Client: The histidine that carries a phosphoryl group in the bacterial phosphocarrier protein HPr lies in the site I'm asking about. What does a minibinder need there?

The target sequence is: MVSTTIMIDHPAGLHARPAAQFVKTAARFPCKISVRKINSEKPPANAKSPLSVLTLGVNQGDSVEIVAEGEQAQEAVDALVELVKSNFGEPAAAHS

The starting binder is: SEEERRRRARAEYLKEQLYLMLQALRALARDGMEAYNLTRRELDGILDRFEKFIMRIEEYLDLFSEEDLRALREVKRGVREVRQ

The two are predicted to dock like this:
């Protein structure tokens, strides 16, 4: 079992394109992956389910806890963290 | 041009979001709100975001295939039907 907490700094939070990228990345891995919004009453969502992720209501500045368990759990968490830190794969024109 | 490359990349990201919306609406139609622990308030919030994204997609229709446009029409219909 691997877990981490990270703030979603993208202006769209975990909606729209960021949500699509998050779900797509999570689906690459065989492990069970859940995501929950910090300071929320919502239960953890299946990170591979578009509707479940959108239901969390994660906005810019909110933090989430990502939990993975099973095969490749560390790789999955690392990939999702890297996705968040890379601004959800948006064009590099936003760097430097 | 670099501007055209960026616009095409943006359109590809918008297509991914289109199919996420389509998958979400189909799941909702198939399974119902109760299967997802959704309240009406939460669902309306999701639909509000979908409508904003649809408006963004409509700025890029020249880069969408016929299949993409059919998906967009299904999404727009689904949003309308769930609102009612």
């Amino acid at each position: 079992m691997v877990s981490t907490t990270i703030m979603i700094d993208h202006p769209a939070g975990l909606h729209a394109r960021p949500a699509a990228q998050f779900v797509k990345t999570a689906a690459r891995f065989p492990c069970k992956i859940s995501v929950r919004k910090i300071n929320s009453e919502k239960p953890p969502a299946n990170a591979k389910s578009p509707l479940s992720v959108l239901t969390l209501g994660v906005n810019q500045g909110d933090s989430v806890e990502i939990v993975a368990e099973g095969e490749q759990a560390q790789e999955a968490v690392d990939a999702l963290v890297e996705l968040v830190k890379s601004n959800f794969g948006e064009p590099a024109a936003a760097h430097s | 041009s670099e501007e055209e490359r960026r616009r095409r990349a943006r359109a590809e990201y918008l297509k991914e979001q289109l199919y996420l919306m389509l998958q979400a609406l189909r799941a909702l139609a198939r399974d119902g709100m109760e299967a997802y622990n959704l309240t009406r308030r939460e669902l309306d919030g999701i639909l509000d975001r979908f409508e904003k994204f649809i408006m963004r997609i409509e700025e890029y229709l020249d880069l969408f295939s016929e299949e993409d446009l059919r998906a967009l029409r299904e999404v727009k219909r689904g949003v309308r039907e769930v609102r009612q």

Consultant: Every structure and outcome here is a prediction, with no measured affinity behind it. The binder's first helix lies across target Ala16, Arg17, Ala20, Pro50 and Leu51. A loop also covers target Leu51, and the second helix reaches target His15 and Leu54. Each trial is compared with the best design so far, the template.

Client: What does the binder replacement p.Ala27Glu do?

Consultant: Predicted affinity increases greatly, and this becomes the template. The first-helix alanine makes no steady contact, whereas glutamate rests against target Ser49 and Leu51, hydrogen-bonding to the serine and the leucine's backbone. Its carboxylate probably suits the hydrogen-bond donors where that target helix begins.

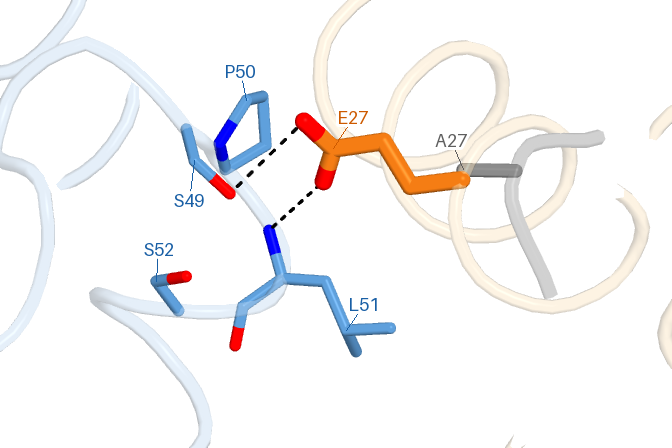
The p.Ala27Glu site, with the old side chain gray, the new one orange, and target Ser49, Pro50, Leu51 and Ser52 blue. Dashes in these pictures mark polar contacts in a single prediction; the text goes by what most predictions agree on, which may be fewer bonds.

Client: And p.Tyr13Gln/p.Glu27Leu/p.Phe50Met?

Consultant: A large predicted loss, with no reliable placement of the binder. Leucine cannot make binder Glu27's hydrogen bonds, a plausible cause, but the aromatic rings touching target Arg17, Glu90 and Leu54 disappear too.

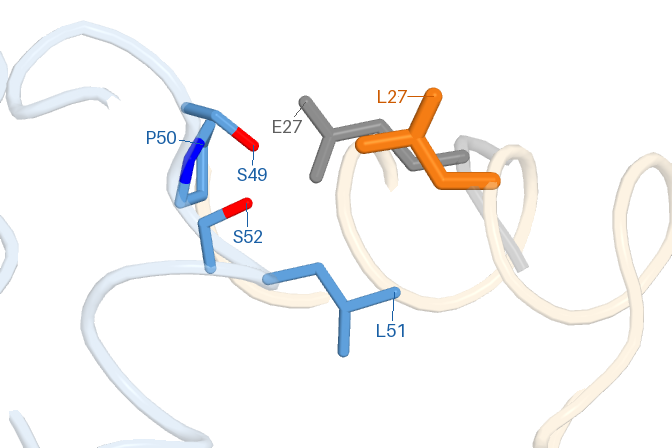
The p.Glu27Leu replacement beside target Ser49 and Leu51.

Client: How about p.Ala24Gly/p.Leu38Ala/p.Ile46Arg?

Consultant: Predicted affinity decreases sharply, and no dependable complex emerges. The original residues together cover target Pro50, Leu51, Leu54 and Thr55. Trimming two and charging the third probably spoils this largely nonpolar fit.

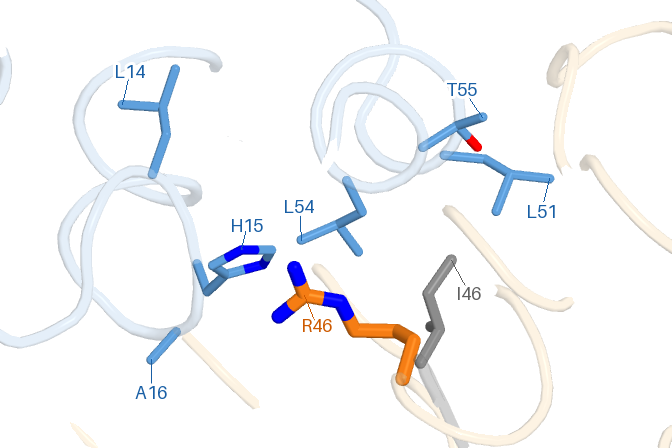
The p.Ile46Arg replacement, overlaid on the template's pose, near target His15, Leu54 and Thr55.

Client: What happens with p.Tyr13Glu/p.Gln17Val/p.Ala24Trp?

Consultant: The predicted loss is large, and the binder sits differently. Its position 13 loses steady contact, while its position 17 moves from target Ala16 and Arg17 to Leu51. Tryptophan may be too bulky where alanine fits against target Pro50 and Leu51.

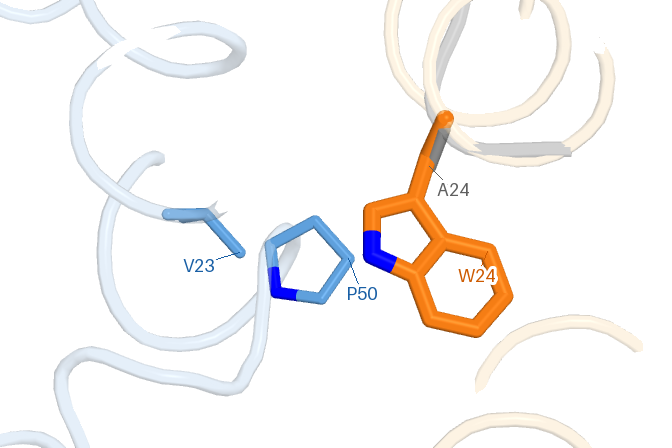
The p.Ala24Trp replacement near target Val23 and Pro50, with the old binder overlaid on the new pose.

Client: And p.Glu16Lys/p.Ala24Leu/p.Glu27Asp?

Consultant: Predicted affinity decreases greatly, leaving the pose uncertain. Lysine reverses a charge paired with target Arg17, leucine may crowd target Pro50, and aspartate may fall short of target Ser49. Their effects cannot be separated.

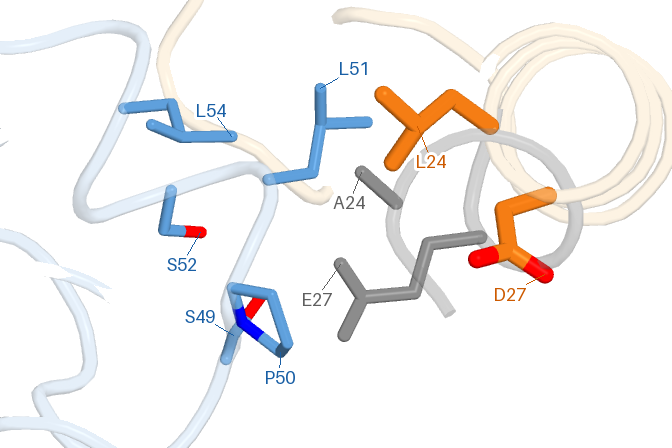
The p.Glu27Asp and p.Ala24Leu replacements beside target Ser49, Pro50 and Leu51.

Client: What about p.Arg49Tyr alone?

Consultant: It brings a large predicted loss. This second-helix arginine hydrogen-bonds to target His15 and Asn59. Tyrosine still touches the histidine but makes neither bond, suggesting that contact alone is insufficient.

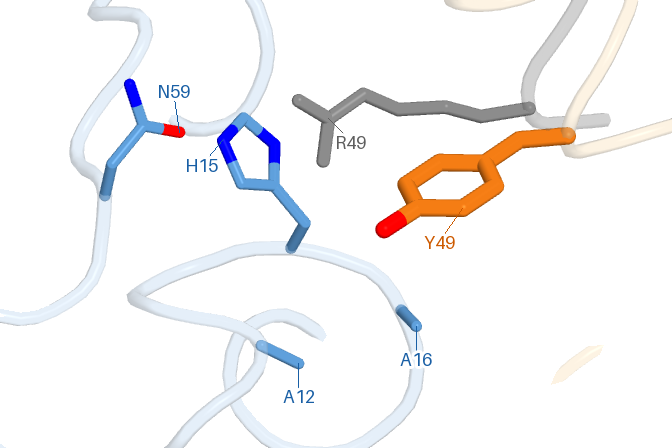
The p.Arg49Tyr replacement with target His15 and Asn59.

Client: How does p.Ala24Val/p.Tyr36Val/p.Asn37Gly fare?

Consultant: Predicted affinity decreases steeply. Binder Val24 and Gly37 keep their predecessors' contacts, but loop residue Val36 misses target Ser52. Binder Leu20 and Phe50 also part from target Leu54, so the nonpolar surfaces may fit less closely.

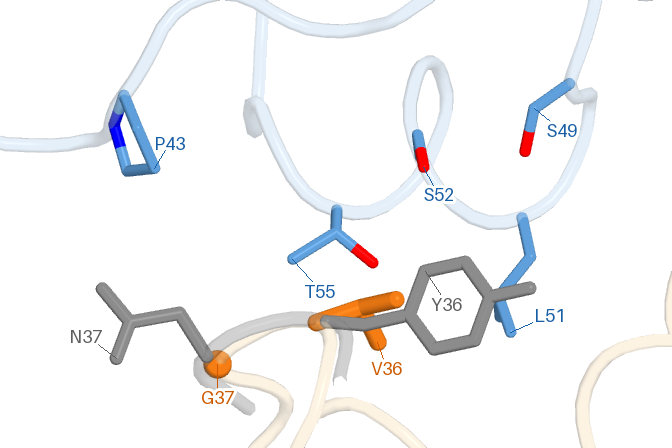
The p.Tyr36Val and p.Asn37Gly replacements near target Pro43, Leu51 and Ser52.

Client: And p.Tyr13Gln/p.Leu20Met/p.Ile46Tyr?

Consultant: A large predicted loss, despite a hydrogen bond from the new tyrosine to target Leu54's backbone. Binder Met20 loses that leucine, and binder Arg49 and Phe53 no longer nestle against target His15 and Ala16. The larger ring may prop the second helix away.

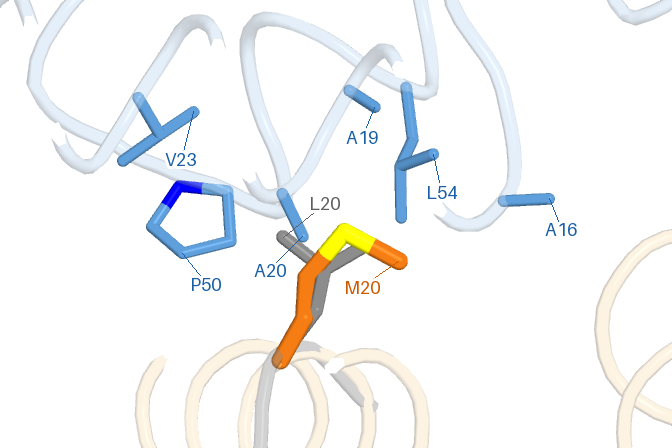
The p.Leu20Met replacement among target Ala19, Ala20, Pro50 and Leu54.

Client: What follows from p.Gln17Met/p.Asn37Lys/p.Arg49Phe?

Consultant: Predicted affinity decreases. Methionine keeps glutamine's contacts and lysine adds one with target Pro43. Phenylalanine, however, trades hydrogen bonds to target His15 and Asn59 for contact with Ala16, which may explain the loss.

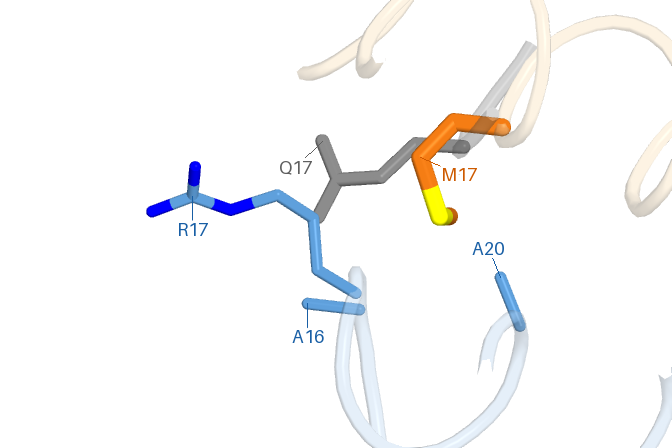
The p.Gln17Met replacement beside target Ala16 and Arg17.

Client: What about p.Tyr13Asp?

Consultant: Predicted affinity is about unchanged, so the template stays. Aspartate, on the first helix, still touches target Arg17 but not Glu90, and binder Glu16 switches its salt bridge from target Arg17 to Lys24. The ring appears dispensable.

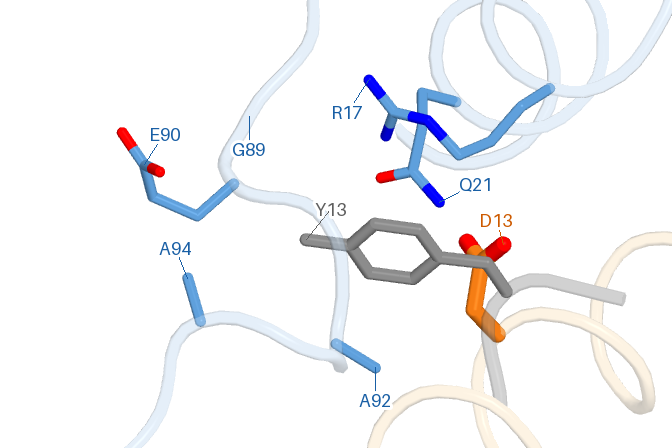
The p.Tyr13Asp replacement with target Arg17, Gln21 and Glu90.

Client: And p.Arg49Leu?

Consultant: That gives a predicted loss. Leucine only grazes target His15, and its side chain cannot hydrogen-bond, again suggesting a need for arginine's reach and polar tip.

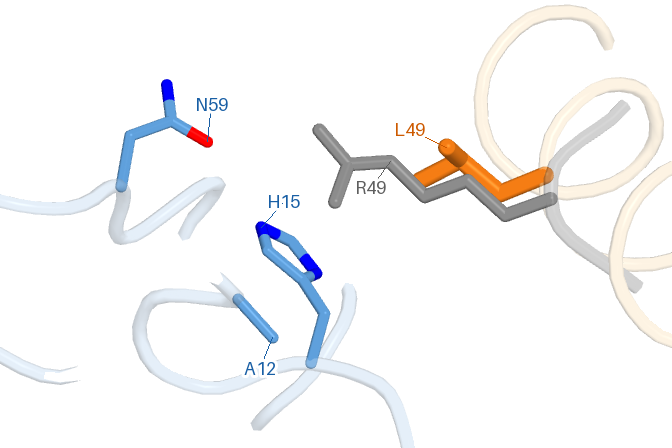
The p.Arg49Leu replacement near target His15 and Asn59.

Client: How does p.Tyr13Asp/p.Leu20Phe/p.Glu59Gly fare?

Consultant: Predicted affinity increases, and all three enter the template. Binder Phe20 keeps leucine's contacts and also reaches target Val23, while binder Asp13 now forms a salt bridge with target Arg17. Binder position 59 has no steady contact either way. Since aspartate alone changes little, better filling of the nonpolar patch is a reasonable explanation, though phenylalanine is not tested separately.

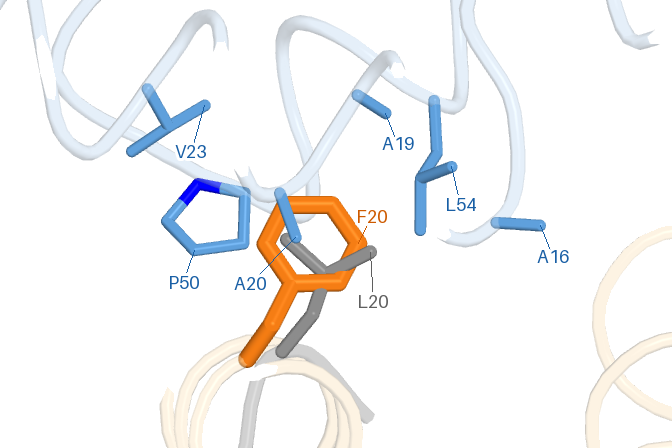
The p.Leu20Phe replacement among target Ala19, Val23, Pro50 and Leu54.

Client: What about p.Glu27Phe/p.Leu28Phe/p.Leu38Ser?

Consultant: The predicted loss is large, with no trustworthy pose. Glutamate's hydrogen-bonding group is gone, the rings may crowd target Leu51, and serine offers target Thr55 less surface than leucine does.

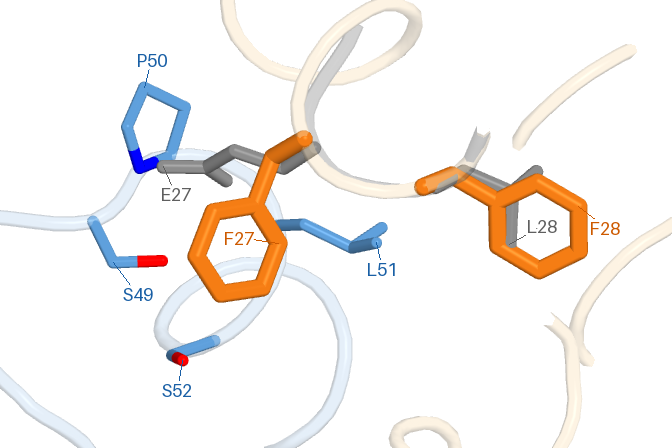
The p.Glu27Phe and p.Leu28Phe replacements, overlaid on the template's pose, beside target Ser49 and Leu51.

Client: And p.Glu16Leu/p.Phe53Ile/p.Val82Ala?

Consultant: A predicted gain, so all three carry forward. Binder Leu16 exchanges polar bonds for packing along target Ala20, Gln21 and Lys24, plausibly using the carbon stretches of those longer side chains. Binder Ile53 touches target Ala16, which the template's phenylalanine misses. Either could contribute, while binder position 82, on the third helix, makes no steady contact.

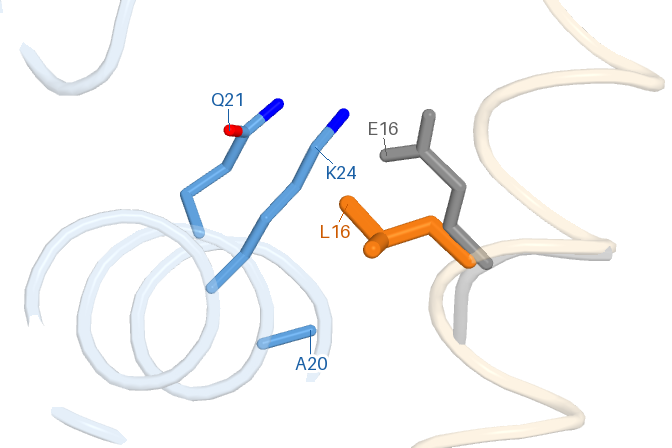
The p.Glu16Leu replacement with target Ala20, Gln21 and Lys24.

Client: What does p.Leu16Ser/p.Phe20Tyr/p.Ile53Val do?

Consultant: Predicted affinity decreases greatly. Serine only brushes target Ala20 and Gln21, and valine loses target Ala16. Tyrosine retains phenylalanine's contacts but brings a hydroxyl to a nonpolar patch, which may add a cost.

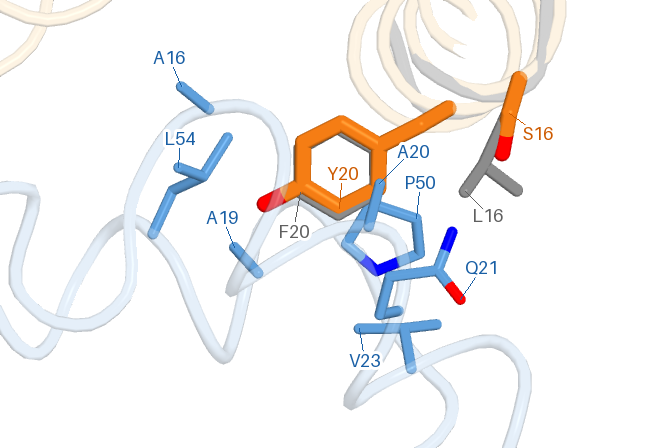
The p.Phe20Tyr and p.Leu16Ser replacements near target Ala20, Gln21, Val23 and Pro50.

Client: How about p.Asp13Met/p.Asn37Gly/p.Val75Ala?

Consultant: Predicted affinity holds roughly level, and the template is retained. Methionine touches target Arg17 without the salt bridge, suggesting that the bridge is optional. Glycine preserves the hydrogen bond to target Lys42, which uses the binder's backbone. Binder position 75 has no steady contact before or after.

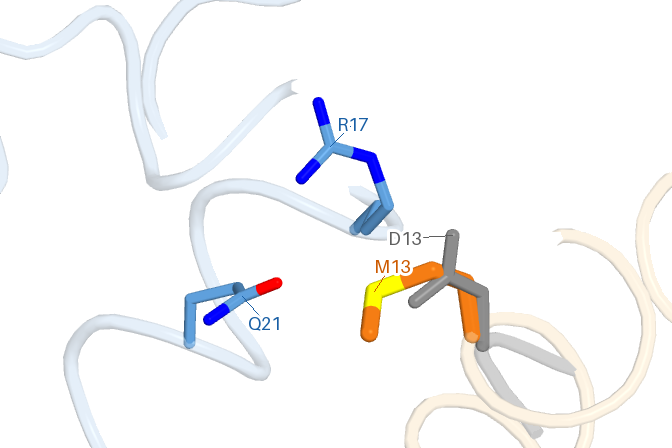
The p.Asp13Met replacement beside target Arg17 and Gln21.

Client: And p.Glu27Tyr?

Consultant: Predicted affinity decreases. Tyrosine lies against target Ser49, Pro50 and Leu51 but lacks glutamate's hydrogen bonds. As a lone replacement, it supports the idea that those bonds matter more than bulk.

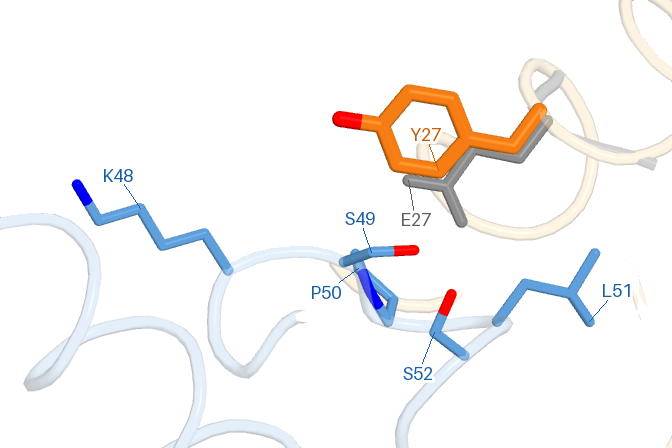
The p.Glu27Tyr replacement with target Ser49, Pro50 and Leu51.

Client: Which design comes out best overall?

Consultant: The one carrying p.Tyr13Asp/p.Glu16Leu/p.Leu20Phe/p.Ala27Glu/p.Phe53Ile/p.Glu59Gly/p.Val82Ala. It shows a large predicted gain over the start and a confidently modelled interface.

Its sequence is: SEEERRRRARAEDLKLQLYFMLQALRELARDGMEAYNLTRRELDGILDRFEKIIMRIEGYLDLFSEEDLRALREVKRGVREARQ

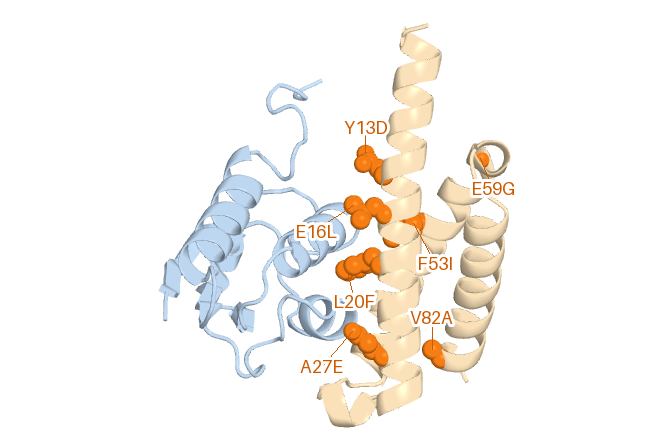
The whole final complex, with the target pale blue, the binder pale orange, and side chains that differ from the start as orange spheres.

Client: So what does this target want from a binder?

Consultant: The predictions favor a nonpolar center between polar anchors. The anchors have the clearest support, from single replacements: binder Glu27 bonding to target Ser49 and the Leu51 backbone, and binder Arg49 bonding to target His15.

Combined replacements suggest the rest. On the binder, they favor phenylalanine at 20 reaching target Val23, a small alanine at 24 against target Pro50 and Leu51, leucine at 16 along target Ala20, and isoleucine at 53 on target Ala16. Binder Leu28, Tyr36, Leu38, Ile46 and Phe50 complete the cover over target Leu51 and Leu54, while binder position 13 tolerates varied chemistry.

The predictions argue against aromatic or purely nonpolar side chains at either anchor and, less certainly, against extra bulk at binder positions 24 and 46 or shorter side chains at 16, 38 and 53.